User: The target is a DUF5318 domain-containing protein from Corynebacterium.

Target sequence: MRWFTDQASEVYRLSRVGRLRRIFAMDLKRHVVGRDLERARVLAQFRSGELQAADICDATPSLIASAEVLGQKPNRLCPVCAGEKLYDTRWIHGELLGEKSGTARSVKEIDVVLNDFSHGRLQLETASRPREISVHTVEVCLHCRWNFLIRVETFSH

Starting minibinder: PSEEEAVKEAYEILKEAEEILSKDPSNKEAARKARELLKALEEGKLSLKEIFDRAAELFQHMKKEGASKEALEEAKEAMRTIASQ

Co-folded model of the target and the binder:
């Protein structure tokens, strides 16, 4: 009884700090596609003059706001202006998400969505196959409006 | 927490932002945009995504007009409320 209570309390605490989310992520297959080579190519084209700032520094107001309001500071600077106002913003996609598909979310909310997905709590009777959720990470500079999709993470059972 | 509850909460937050903006003549356009968004919310035809996008556009416009920190924080809180759904 005491051991069960302590383990239940620890499991809850871990879910709040991300370790339990990793335990639940072991119940999901995770496939990661990084876009570092594409990012380097775009930046090389910018430095060479093949691309202009207007071609790559075109973040929409919604993307800027998503980064400022929901985003997370990474440990790096903007690759265009070298400014400190670079943020990672995350977007969820999937048929199981209905109207939430294609929307920006905080890291905390994404953890909740993935936890629900891993436990079968996201169900739409009309959802097609396959049953996947993707998380897109976009880096956004609030100063110069650089933006780039840096990573796609796909989760399935 | 329901979508309807989140939309109603965002509405009340944006109403506070509009009241702050309306007190400052330099924020006249932002106040007008806020009133237009509030009217659209009252009509109940906007999706959560549309609400967020329009609040984000208002927020960026408020920044360009030099809106107060208090008004800016209200707009951000409305966006957080919608995004939590």
């Amino acid at each position: 009884m005491r051991w069960f209570t302590d383990q239940a309390s620890e499991v809850y605490r871990l879910s709040r700090v991300g370790r339990l989310r990793r335990i639940f992520a072991m119940d999901l297959k995770r496939h990661v596609v990084g876009r570092d080579l594409e990012r380097a190519r775009v930046l090389a084209q910018f430095r060479s003059g093949e691309l202009q700032a207007a071609d790559i520094c075109d973040a929409t107001p919604s993307l800027i706001a998503s980064a400022e309001v929901l985003g997370q500071k990474p440990n790096r600077l903007c690759p265009v202006c070298a400014g400190e106002k670079l943020y990672d913003t995350r977007w969820i996609h999937g048929e199981l998400l209905g109207e939430k598909s294609g929307t920006a979310r905080s890291v905390k909310e994404i953890d909740v969505v993935l936890n629900d997905f891993s436990h079968g709590r996201l169900q739409l009777e009309t959802a097609s196959r396959p049953r996947e959720i993707s998380v897109h990470t976009v880096e956004v500079c609030l100063h110069c409006r650089w933006n780039f999709l840096i990573r796609v993470e796909t989760f399935s059972h | 927490p329901s979508e309807e509850e989140a939309v109603k909460e965002a509405y009340e937050i944006l109403k506070e932002a509009e009241e702050i903006l309306s007190k400052d003549p330099s924020n006249k356009e932002a106040a007008r945009k806020a009133r237009e968004l509030l009217k659209a919310l009252e009509e109940g035809k906007l999706s959560l995504k549309e609400i967020f996008d329009r609040a984000a556009e208002l927020f960026q416009h408020m920044k360009k007009e030099g809106a107060s920190k208090e008004a800016l924080e209200e707009a951000k809180e409305a966006m957080r409320t919608i995004a939590s759904q």

All structures here are modeled, so every effect on binding is a prediction rather than a measurement.

F52I with E57Y in the binder: keep or toss, binding-wise?

Expert: Toss; predicted binding worsens sharply. In helix 3 of the starting design, our template, Phe52 rests against the target's Ser66 and Leu70, and Glu57 against its Pro61. The variant has no reliable bound position, and neither change can be blamed alone.

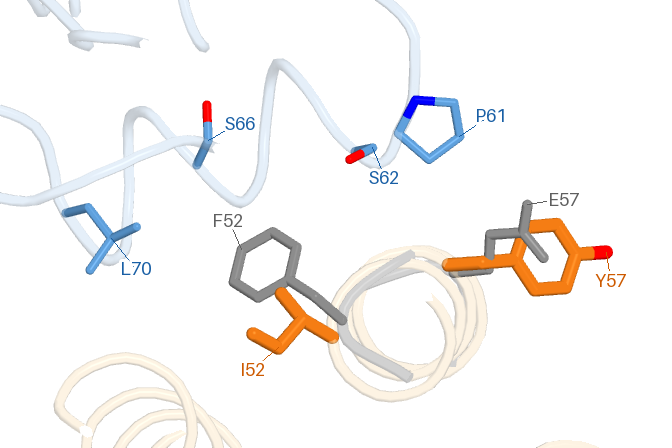
F52I and E57Y overlaid on the template's pose, with old side chains gray, new ones orange, and target Pro61, Ser62, Ser66 and Leu70 blue. In every panel, a dashed line is a polar contact in that particular model; some don't hold up in repeat predictions, and the text doesn't count them.

User: Gain, loss or no change from A56L?

Expert: A large predicted loss. The binder's Ala56, in helix 3, just grazes target Pro61, Ser62 and Ala65. Leucine may be too bulky for that space, though the variant's placement is too uncertain to show it.

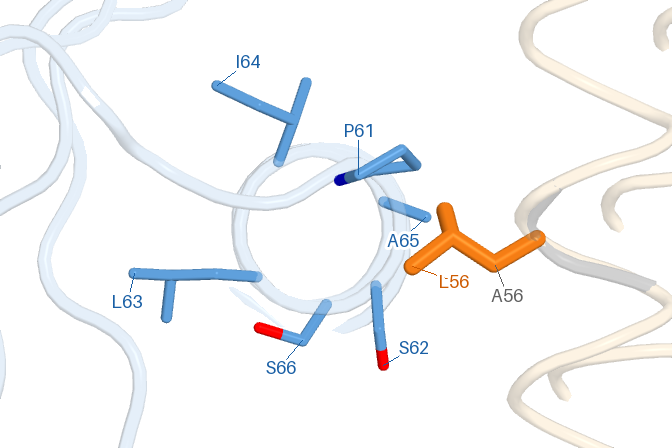
A56L overlaid on the template's pose, beside target Pro61 through Ser66.

User: Say whether F52M with F59V raises binding.

Expert: It doesn't; it lowers predicted binding greatly. Helix 3 gives up two aromatic rings, Phe52 against target Ser66 and Leu70, and Phe59 against target Glu68. Losing their broad surfaces may be the cost, but no dependable complex emerges.

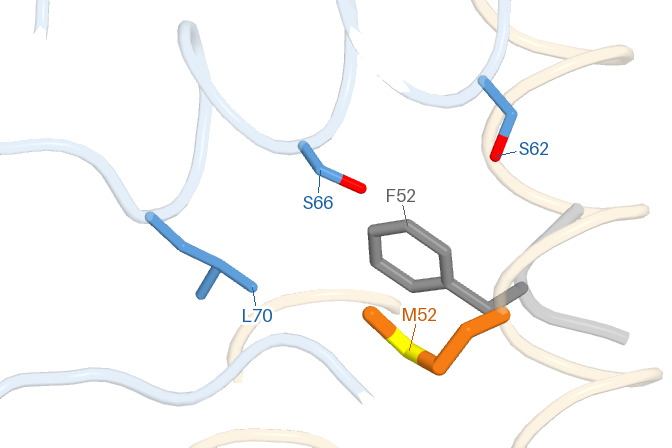
F52M beside target Ser62, Ser66 and Leu70.

User: Does binding get worse or better with R80W?

Expert: Worse, most likely. Arg80, in binder helix 4, lies against target Val69. A rigid tryptophan ring may fit there less easily than arginine's flexible chain, although its contacts remain uncertain.

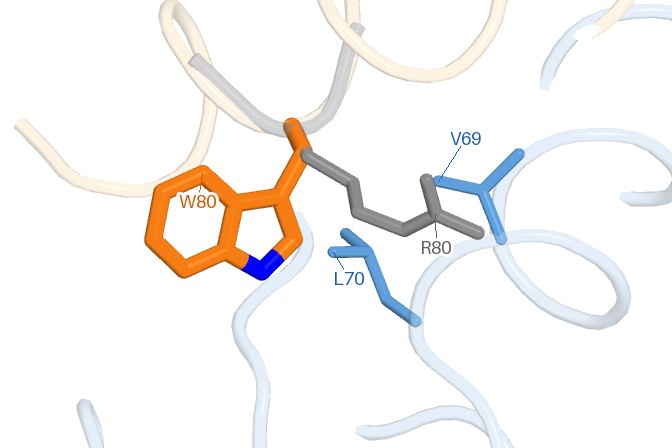
R80W beside target Val69 and Leu70.

User: D53S with Q60R: keep or toss?

Expert: Toss; computed binding falls steeply. In helix 3 of the template, Asp53 hydrogen-bonds to target Ser62, and Gln60 touches target Pro61 and Ile64. Serine might fall short of that bond, and arginine adds bulk and positive charge, but the variant settles into no clear pose, and either change could be responsible.

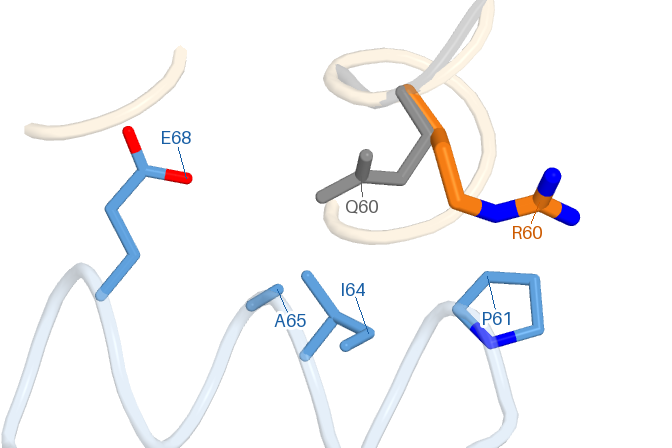
Q60R overlaid on the template's pose, near target Pro61, Ile64, Ala65 and Glu68.

User: Gain, loss or no change from E57I with S84F?

Expert: A predicted loss. The binder's Glu57 leans on target Pro61, while its Ser84, in helix 4, only brushes target Arg105 and Glu109. Both polar side chains become hydrophobic, which may suit these spots poorly, but there are no trustworthy new contacts to explain the result.

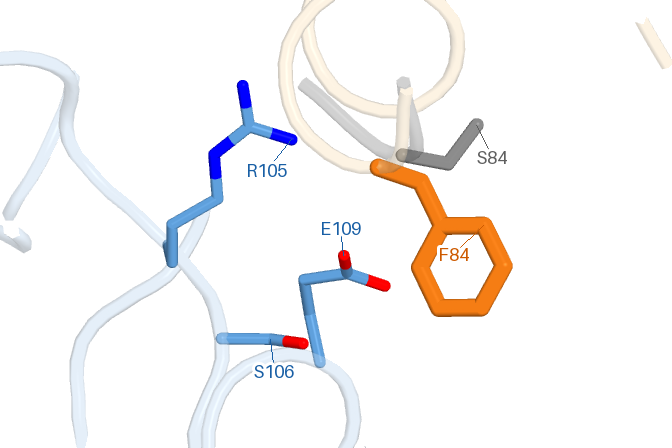
S84F near target Arg105, Ser106 and Glu109.

User: Say whether E3K raises binding.

Expert: It does, by a large predicted margin. Glu3, in binder helix 1, holds a negative charge near the target's negative Glu99. Lysine instead lies against that loop residue and forms a salt bridge with it. The binder's Ser47 and Leu48 also come into contact with target Glu99, Leu48 adding a backbone hydrogen bond. Turning repulsion into attraction apparently lets this whole region engage. This variant becomes the template.

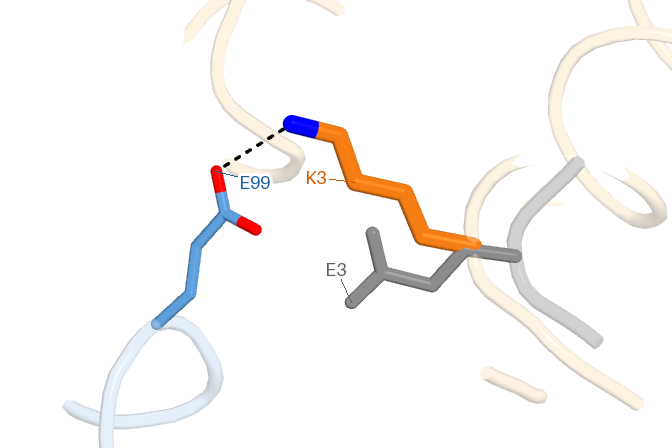
E3K beside target Glu99.

User: Can you tell me whether binding gets worse or better with L48K plus K63N?

Expert: Much worse, most likely. Both sit in binder helix 3, where Leu48 holds target Glu99 and Lys63 forms a salt bridge with target Glu68. Neutral asparagine cannot keep that charge pair, but the variant has no convincing pose, and this step cannot separate the two effects.

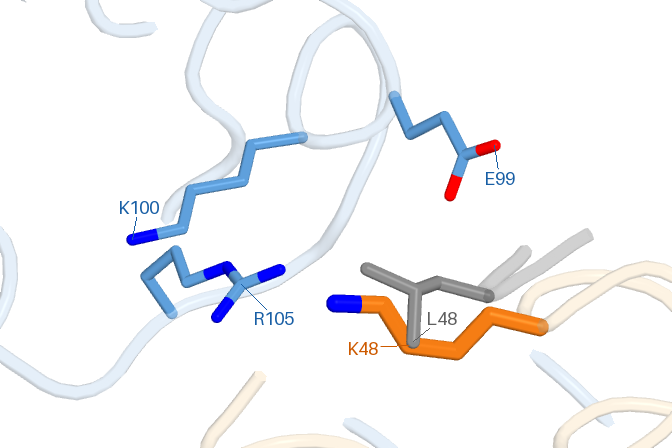
L48K near target Glu99, Lys100 and Arg105.

User: K3R with M79L: keep or toss?

Expert: Keep; predicted binding improves. The binder's Arg3 retains the salt bridge to target Glu99, without lysine's additional packing. In helix 4, Met79 touches target Ala65 and Val69, whereas Leu79 touches only Val69. These contacts don't explain the gain, and both changes enter the template together.

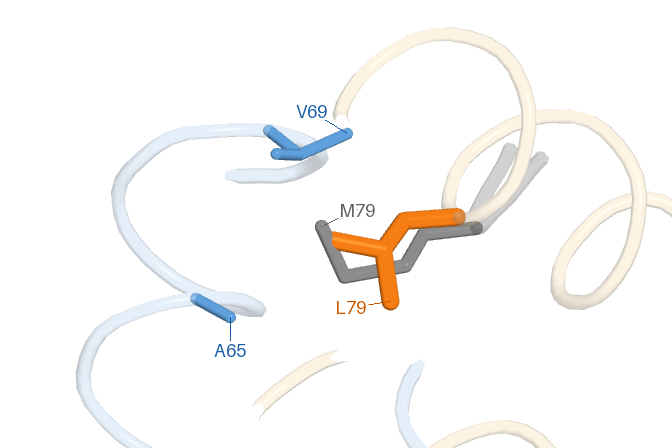
M79L beside target Ala65 and Val69.

User: Gain, loss or no change from L48K alone?

Expert: A large loss, as modeled. The binder's Leu48 gives up its packing and backbone hydrogen bond with target Glu99, and lysine puts a positive charge near target Arg105. Binder Phe52 also loses target Leu70, and binder Gln85 its backbone hydrogen bond to target Lys100. Repulsion plausibly unsettles the region, so this change may have been enough to sink the earlier pair with K63N.

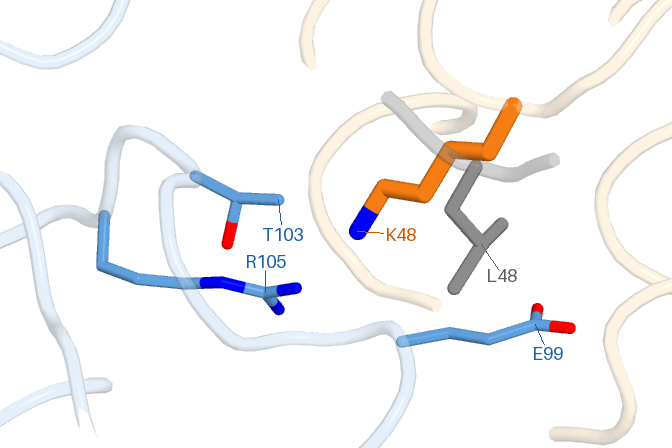
L48K near target Glu99, Thr103 and Arg105.

User: Say whether K8S raises binding.

Expert: It doesn't; predicted binding is about flat. Neither lysine nor serine at this helix 1 position makes lasting contact with the target, which probably explains the indifference. The template keeps Lys8.

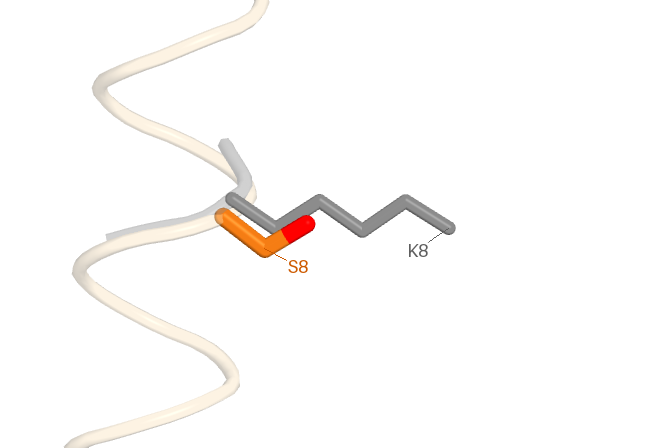
K8S, with no target residue close enough to draw.

User: Is binding worse or better with F52G plus F59V?

Expert: Far worse, most likely. Glycine removes the binder side chain that covers target Ser66 and Leu70, and valine shrinks the one against target Glu68. Both also favor helices less than phenylalanine, so helix 3 itself may suffer. How this variant would sit is unclear.

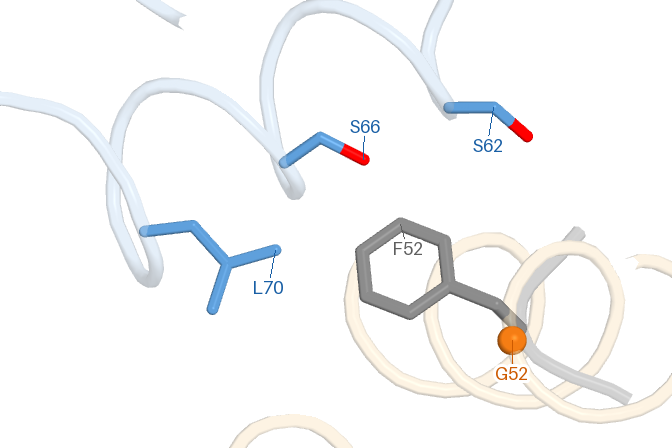
F52G beside target Ser62, Ser66 and Leu70.

User: F52L by itself: keep or toss?

Expert: Toss; expected binding drops sharply. The binder's Leu52 touches target Thr103 instead of Ser66 and Leu70. Other contacts shift too: binder Leu48 gains target Lys100, binder Gln60 gains target Ala65, and binder Glu57 leaves target Pro61. Hydrophobicity alone seems insufficient at position 52, where the ring's size and flat shape probably matter.

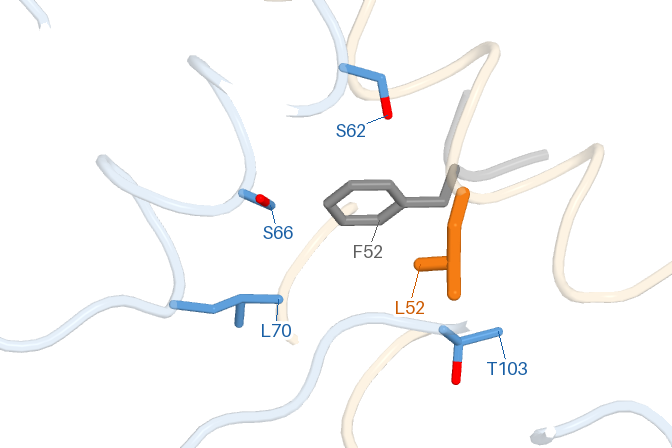
F52L among target Ser62, Ser66, Leu70 and Thr103.

User: Gain, loss or no change from Q60D with Q85A?

Expert: A predicted gain, and both join the template. In helix 3, Asp60 keeps glutamine's contact with target Pro61, gives up target Ile64 and forms a salt bridge with target Arg145. At the binder's tail, Ala85 keeps the backbone hydrogen bond to target Arg105 but not the one to Lys100. Binder Phe52 and Leu79 now meet target Ala65, and binder Ala56 settles against target Pro61, while Phe52 leaves target Leu70. The new charge pair is a plausible cause, but neither change is tested alone.

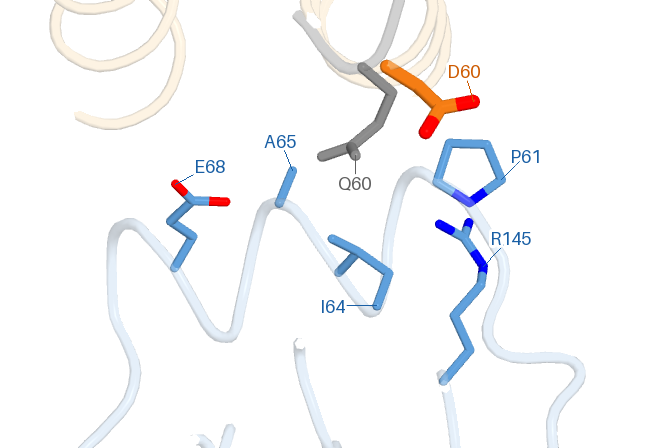
Q60D among target Pro61, Ile64, Ala65, Glu68 and Arg145.

User: Say whether K76R raises binding.

Expert: It doesn't; computed binding stays about level. In binder helix 4, arginine keeps lysine's contact with target Val69 and adds a salt bridge to target Glu68. That may add little because binder Lys63 already pairs with the same glutamate. Lys76 stays.

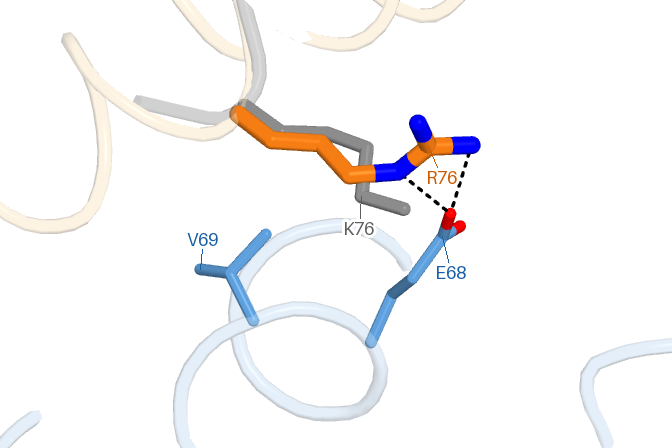
K76R beside target Glu68 and Val69.

User: Does binding get worse or better with K49H?

Expert: Most likely neither. At this helix 3 position, lysine and histidine both only skim target Gly102 and Thr103, so little seems to be at stake. The template keeps Lys49.

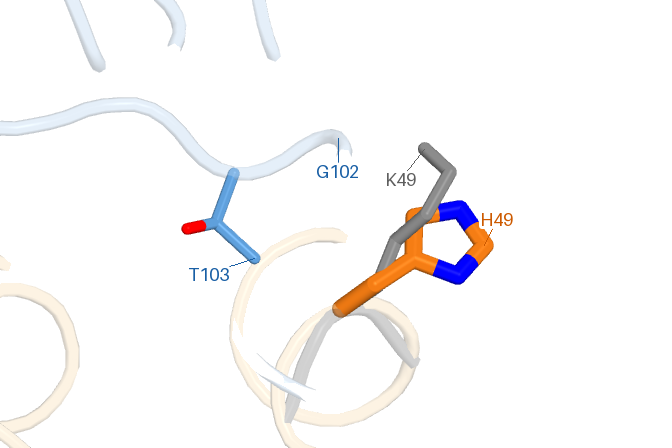
K49H near target Gly102 and Thr103.

User: Which design ranks best overall, and what does this target want from a binder?

Expert: The best carries E3R, Q60D, M79L and Q85A, and is predicted to bind far better than the start: PSREEAVKEAYEILKEAEEILSKDPSNKEAARKARELLKALEEGKLSLKEIFDRAAELFDHMKKEGASKEALEEAKEALRTIASA

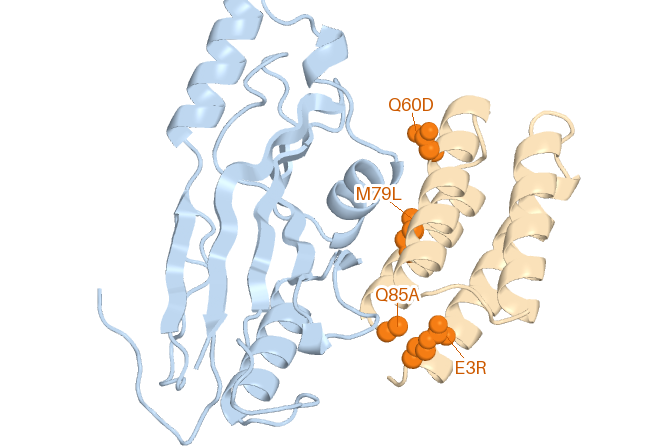
The whole final complex, with the target pale blue, the binder pale orange and side chains that differ from the start as orange spheres.

The predictions favor close packing of binder helices 3 and 4 along the target helix from Pro61 to Leu70. On the binder, that means an aromatic Phe52, a small Ala56, a hydrophobic residue such as Leu79, and arginine over tryptophan at 80. Binder Asp53, hydrogen-bonded to target Ser62, also appears worth keeping, as do binder Glu57 and Phe59, though none of these is changed alone.

Around that core, they favor complementary charges: lysine or arginine at binder position 3 facing target Glu99 and, less firmly established, binder Asp60 facing target Arg145 and binder Lys63 facing target Glu68. The target's loop is also held by binder Leu48 at Glu99, and by backbone hydrogen bonds from binder Ala83 and Ala85 to target Arg105.

They disfavor like charges near target Glu99 or Arg105, a bulky leucine at binder position 56, and losing the ring at binder position 52.